A nanobody against a HARE-type helix-turn-helix protein from Halioglobus

The target, an HTH HARE-type domain-containing protein or one domain of it, had the sequence: MNHPLLTVTDKVMNMIRSMVCLAMRVAHRRGATSDEIADFLSDWAPDSPGVYHTGLIERALEDLMSEGKVFQAGARWYLAGAVR

The starting nanobody had the sequence: QVQLVESGGGSVQAGGSLRLSCAASGNTSSIGRMGWFRQGPGKEREGVASINRNSGRTYYTDSVKGRFTISQDNAKNTIYLQMNSLKPEDTAMYFCAGQSRPYGGFFDPEDYDYWGRGTQVTVSS

The predicted pose of the binder on its target:
């Protein structure tokens, strides 16, 4: 069982999801792996080095996929709006 | 304008080692990621290794992991590729590349804006 105090809050997850979308618009229009997104965001927010690790990025991507905002092909993730 | 100049290529027997260098000059502050690509006879250009110049994070394609090491000396605006345990299939023209968009893909040539002329590596059996 995970430690209860390590649960990421809804506000933090909202921020991470927003930052993932921004990273994909700005830097990864032709798709990205979760490692590529994590590498980008870790550079962008150096004051929060543990926030943008690949595990949280993958969780955010899965949430965004359930909302129809991204899709996955193999290891790469894409913005759904880029098609429209 | 950015210039990238590779050196250190040559001929070596299988199992040997070579070290490539790539010196960057010009407006190098705009380059966030540098990397090495290679193109073998009759093949498309492929990624080899990539380094984030800010963090020092390194990434490798599977074919070279454990044998090749990318590194940097930011005081000299230079990256290196140490190539160990060389195989004949490593024979290729090796290119240094720079990405002014530091957040593009690690190994997609279309994400790199600056390219050197290349240095030949030939590995004989």

The site comprised a helical stretch of the target bearing V26 and A27, a loop bearing R30, and a helix with F40 among the acidic D35, E36, D39 and D43. The binder's CDR1 and CDR2 met D39 and D43, while CDR3 reached across the site to R30. Residues are numbered sequentially along each chain, not by an antibody scheme.

All structures and effects on binding were computed, and none was measured. Each mutant was made from the best design so far, called the parent, and compared with it.

The first swap was G104L, at a CDR3 glycine that only grazed the target's A27 and H28. The mutant was predicted to outperform the parent and replaced it. Leucine settled against the target's V26, E36, I37 and F40, while the binder's Y103 lost its packing against A27 and F40, and its R57 lost a salt bridge to D39. Covering this largely nonpolar patch with leucine apparently outweighed those losses.

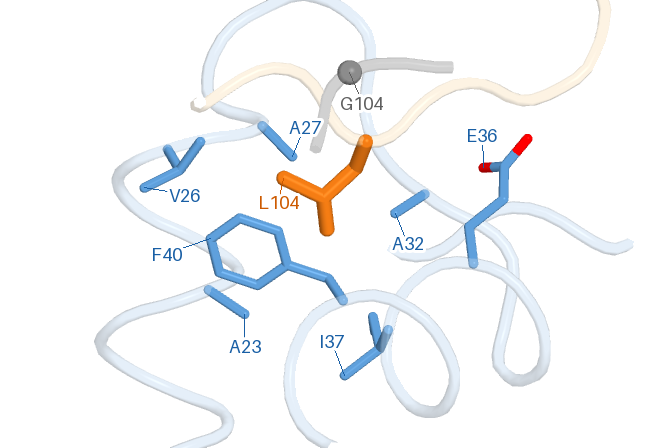
G104L among the target's V26, A27, E36, I37 and F40, with the old residue in gray, the new in orange and target residues in blue. Throughout, dashed lines are the polar contacts of just the one model drawn; the text goes by what most predictions agree on, which may be fewer bonds.

P102T+G105S changed a CDR3 proline resting against the target's V26 and a glycine that brushed its E36. The predicted effect was stronger binding, and both swaps were carried forward. Threonine lay only lightly against V26 and F40, and serine still just brushed E36, so the contacts did not explain the gain. The loop's preferred shape may have changed, but neither swap could be credited alone.

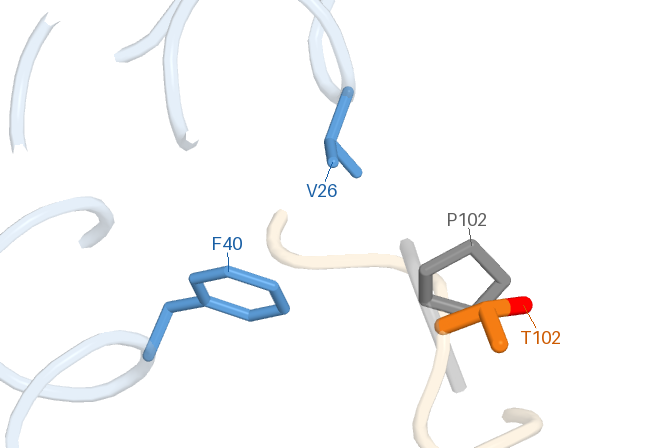
P102T beside the target's V26 and F40.

F106K replaced a CDR3 ring that lay against the target's D35, E36 and D39, at a position whose backbone hydrogen-bonded to E36. The mutant ended up a far weaker binder in the prediction and was dropped. It could not be placed reliably on the target. Although lysine complements acids in charge, its flexible chain probably could not replace the broad face of the ring.

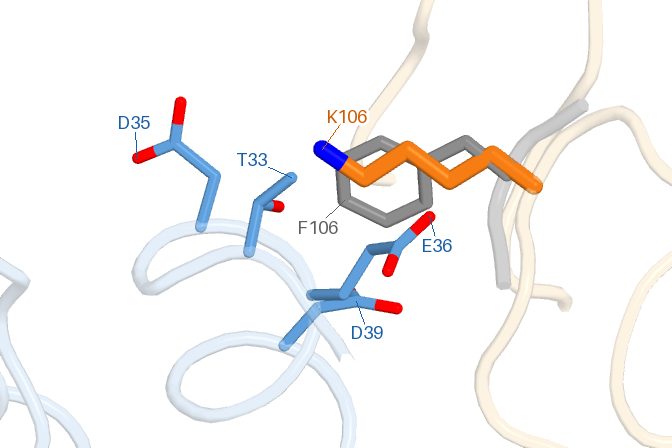
F106K near the target's D35, E36 and D39.

D111T removed a CDR3 aspartate that lay against the target's R30 and formed a salt bridge with it. The variant was expected to bind much as before, and the parent was kept. Threonine preserved the packing without the charge. The bridge seemed dispensable here, perhaps because the binder's D108 and E110 also paired with R30.

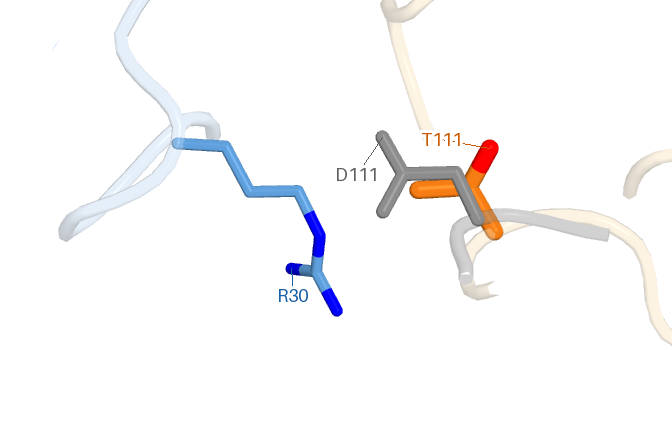
D111T beside the target's R30.

R33W+D108E altered the binder's salt-bridge partners for the target's D39 and R30, respectively. The variant was predicted to lose a great deal of affinity and was set aside. Glutamate kept the bridge to R30, whereas tryptophan merely lay against D39. New contacts from the binder's R57 to D39 and D43, and from its L104 to A23, did not compensate. Losing the charge at position 33 was the likelier cause, though the swaps were not separated.

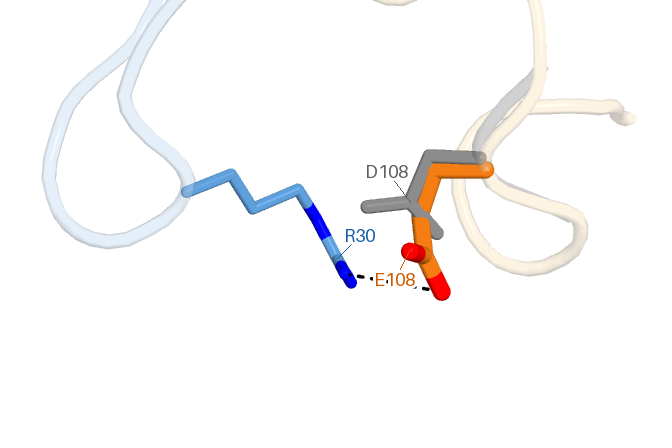
D108E beside the target's R30.

D111R reversed the charge of the aspartate paired with the target's R30. The model suggested that this severely hindered recognition, and the parent stood. The new arginine sat close to R30, and the binder's L104 picked up a contact with the target's A23. Since neutral threonine had been tolerated, repulsion between the arginines, perhaps with added bulk, explained the loss better than the missing bridge did.

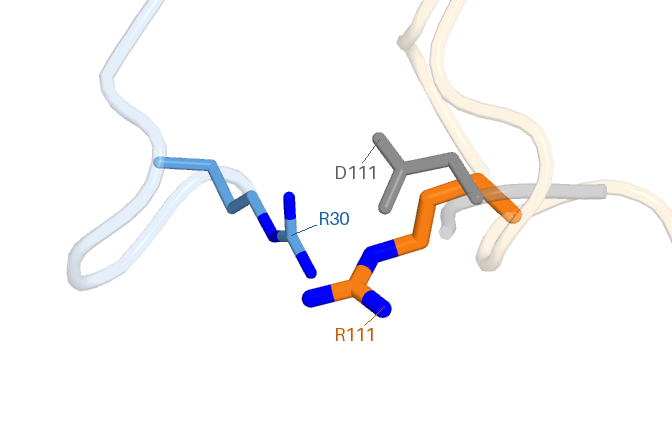
D111R beside the target's R30.

Y59K+F106I replaced a CDR2 tyrosine that touched and hydrogen-bonded to the target's D39, along with the ring covering D35, E36 and D39. The mutant fell far short of the parent in the prediction and was discarded. No dependable bound arrangement emerged. Removing both aromatic side chains plausibly left the acidic helix without a fitting surface, although the blame could not be apportioned.

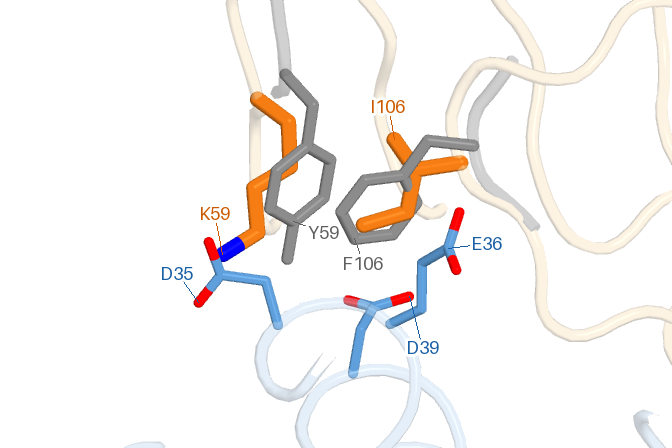
Y59K+F106I near the target's D35, E36 and D39.

F106H put a smaller, polar ring in place of the phenylalanine on that same stretch of helix. The computed effect was weaker binding, so phenylalanine stayed. Histidine retained the packing against the target's D35 and E36 and the backbone hydrogen bond, but met D39 through a hydrogen bond instead of packing. It did less harm than lysine, suggesting that a flat ring mattered and a larger nonpolar one served better.

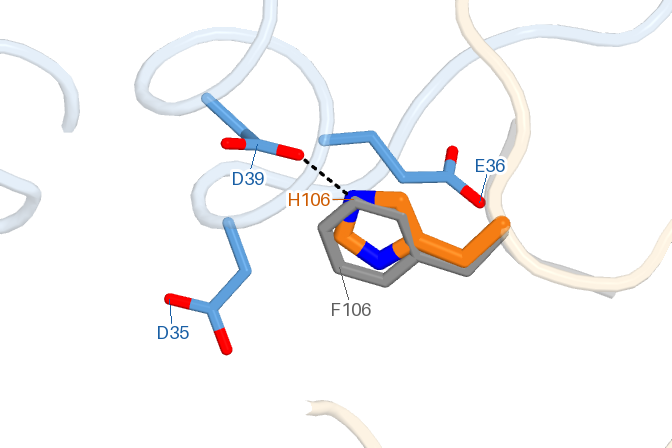
F106H against the target's D35, E36 and D39.

T102F+L104G changed a threonine that skimmed the target's V26 and F40 and the leucine seated against its V26, A27, E36 and F40. The mutant was modelled as a weaker binder, and it was not kept. Phenylalanine only grazed A27 and F40, and glycine made glancing contact with A27, H28 and E36. Bulk at position 102 apparently could not fill the space that leucine had vacated.

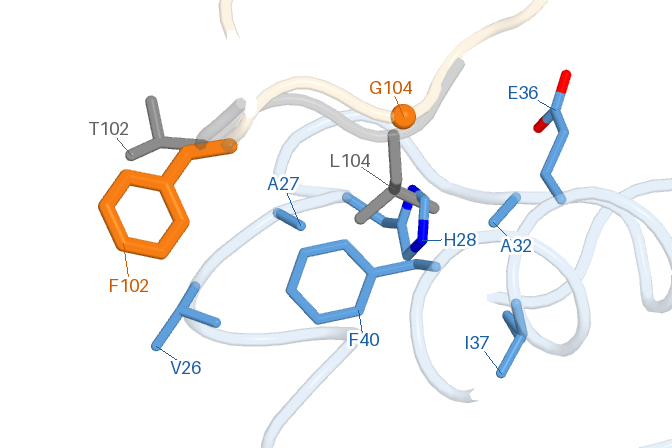
T102F+L104G near the target's V26, A27, E36, I37 and F40.

E110F replaced a CDR3 glutamate salt-bridged to the target's R30. The variant was expected to bind about as tightly as the parent, which remained in place. The ring made only faint contact with R30. As at position 111, an individual bridge seemed to be worth little, as is common for ion pairs exposed to water.

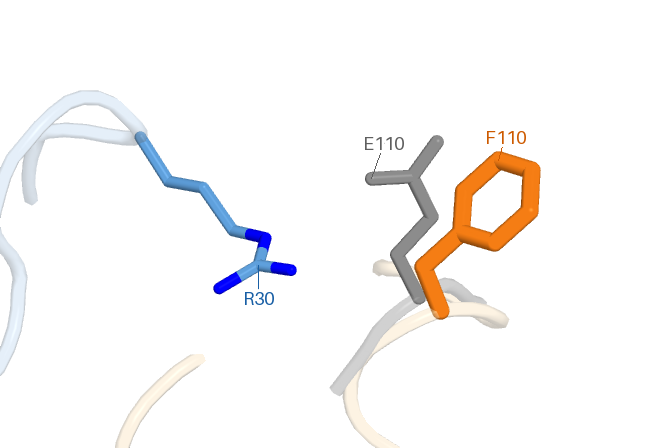
E110F near the target's R30.

R57K+D108F changed a CDR2 arginine that by then only brushed the target's D39 and S42, and an aspartate salt-bridged to its R30. The variant was predicted to gain affinity and became the parent. Lysine remained marginal at D39, while phenylalanine lay against the target's R30 and R76, the latter on a strand. Aromatic rings can pair favorably with the flat, charged ends of arginines, which made F108 the more plausible contributor, though it was not tested alone.

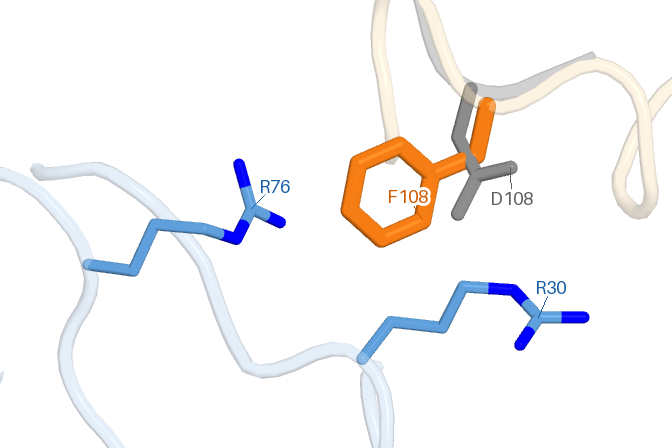
D108F beside the target's R30 and R76.

F106H+D111Y altered both the ring over the target's D35, E36 and D39 and the aspartate bridged to its R30. The model suggested poorer recognition, and the parent was retained. Histidine kept the contacts with E36 and hydrogen-bonded to D39, but did not pack against D35. Tyrosine lay against R30, which formed a bridge with the binder's E110. The earlier result for F106H suggested that it could account for the loss, leaving tyrosine's effect uncertain.

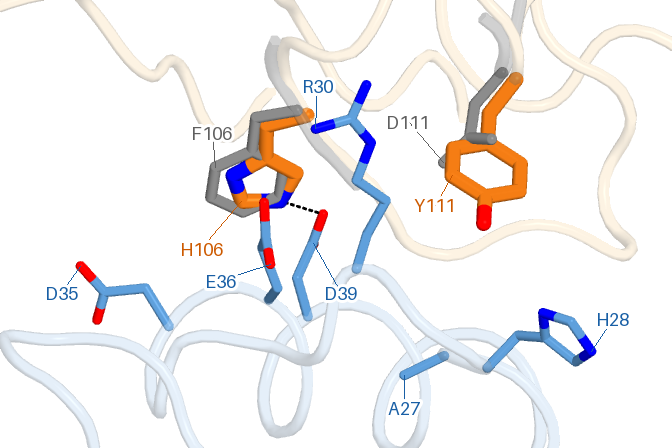
F106H+D111Y near the target's R30, D35, E36 and D39.

R33Y+S105G replaced the CDR1 arginine bridged to the target's D39 and the serine that grazed its E36. The mutant was computed to do far worse than the parent and was dropped. Tyrosine touched and hydrogen-bonded to D39, glycine still grazed E36, and the binder's Y59 gained contact with D35. As with tryptophan, a neutral ring seemed a poor substitute for the charge at position 33, though a looser loop from glycine may have contributed.

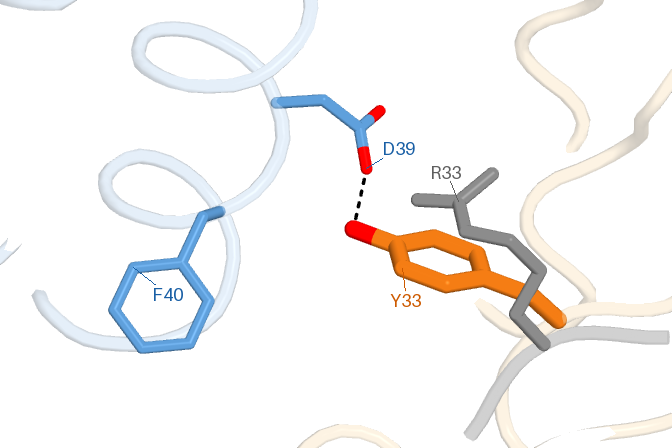
R33Y beside the target's D39 and F40.

S105R placed a long, positive side chain where serine had lightly met the target's E36. The predicted effect was weaker binding, and serine was kept. Arginine lay against E36 but also against the like-charged R30. The binder's D111 lost its hold on R30, while its E110 gained a bridge there and its Y59 reached D35. Repulsion and crowding at R30 probably outweighed any attraction to E36.

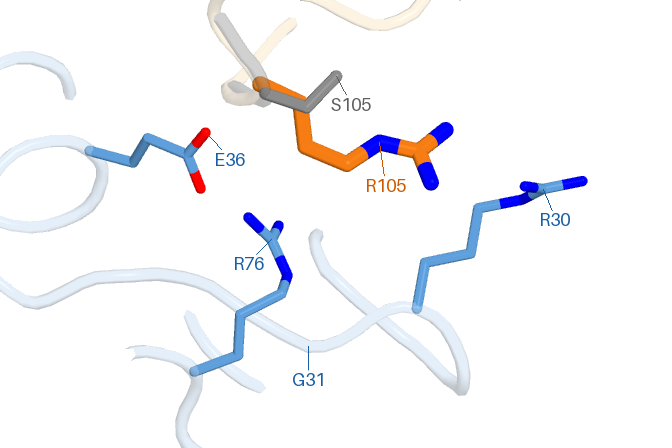
S105R among the target's R30, E36 and R76.

S100A removed the hydroxyl from a CDR3 serine with no lasting target contact. The mutant ended up much like the parent in predicted binding and was not adopted. Alanine also stayed clear of the target, and the hydroxyl appeared to matter little to the loop.

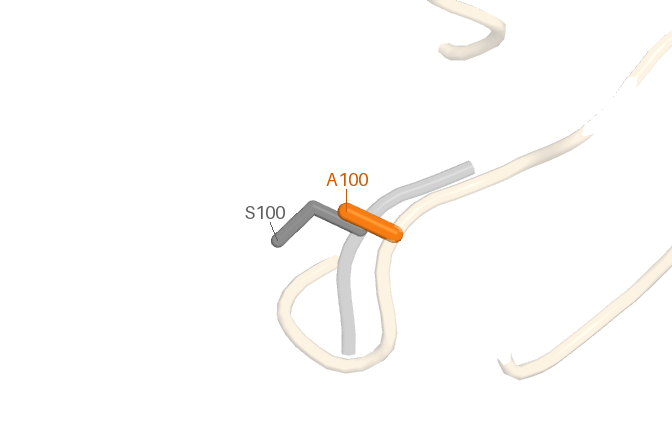
S100A, with no target residue close enough to be drawn.

F106L+D111S again changed the phenylalanine on the target's acidic helix and the aspartate paired with its R30. The variant was expected to bind far more loosely, and the parent stayed. Leucine held only the packing and backbone hydrogen bond at E36, and serine made no lasting contact, although the binder's Y59 gained one with D35. Nonpolar character alone seemed insufficient at position 106, but the lost contact with R30 may have shared the blame.

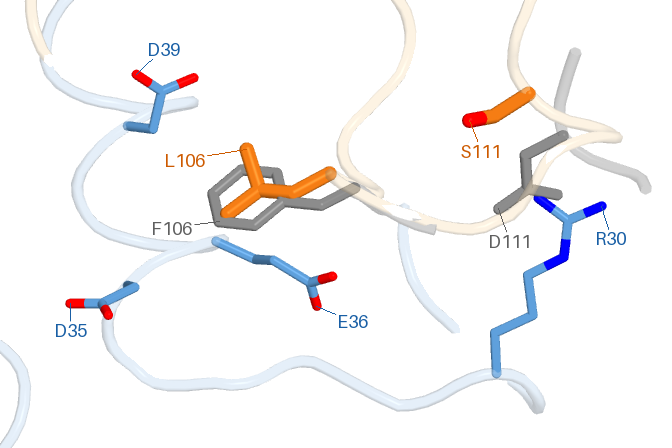
F106L+D111S near the target's R30, D35, E36 and D39.

L104G removed the leucine that lay against the target's V26, A27, E36, I37 and F40. The variant was predicted to lose affinity, so leucine was retained. Glycine had no steady contact, and the binder's D111 lost its packing against R30 while its Y59 gained some against D35. This isolated reversal supported the inference that filling the nonpolar patch was valuable in itself.

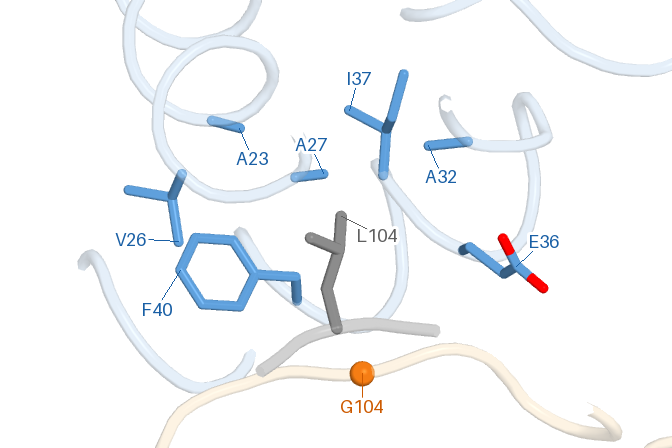
L104G near the target's V26, A27, E36, I37 and F40.

The best design overall carried R57K+P102T+G104L+G105S+D108F. It was predicted to bind far better than the starting nanobody, with a confidently modelled interface.

Its sequence was: QVQLVESGGGSVQAGGSLRLSCAASGNTSSIGRMGWFRQGPGKEREGVASINRNSGKTYYTDSVKGRFTISQDNAKNTIYLQMNSLKPEDTAMYFCAGQSRTYLSFFFPEDYDYWGRGTQVTVSS

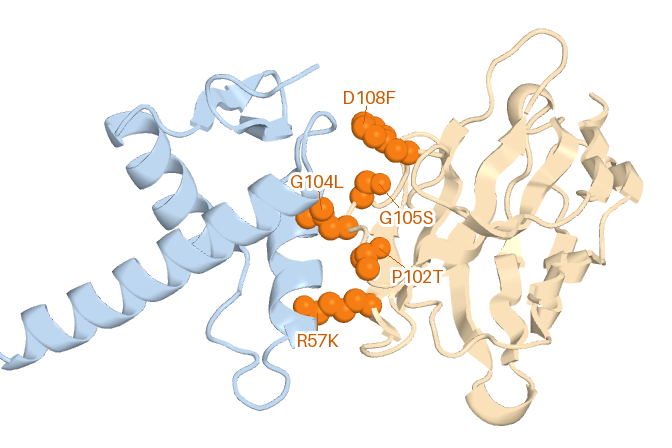
The final complex, with the target in pale blue, the binder in pale orange and side chains that differ from the start as orange spheres.

The predictions favored a binder with a nonpolar side chain such as L104 in the patch around the target's V26, A27, I37 and F40, and a broad ring, F106, across its D35, E36 and D39. They favored a positive R33 opposite D39, though that evidence came only from paired swaps. The binder's N52 and Y59 also hydrogen-bonded to D39, and its N52 and N54 to D43, but none of these was varied alone. At the target's R30 and R76, an aromatic F108 appeared suitable, accompanied by D111 against R30. The binder's acids at 110 and 111 had each been replaceable while D108 was present.

The predictions disfavored arginine at binder positions 105 and 111, close to the target's R30, as well as glycine at 104, every replacement tried for F106, and the mutants with a ring in place of R33. Despite its many charges, this site appeared to reward well-fitted nonpolar and aromatic surfaces more than extra salt bridges, provided that D39 kept its partners and R30 faced no like charge.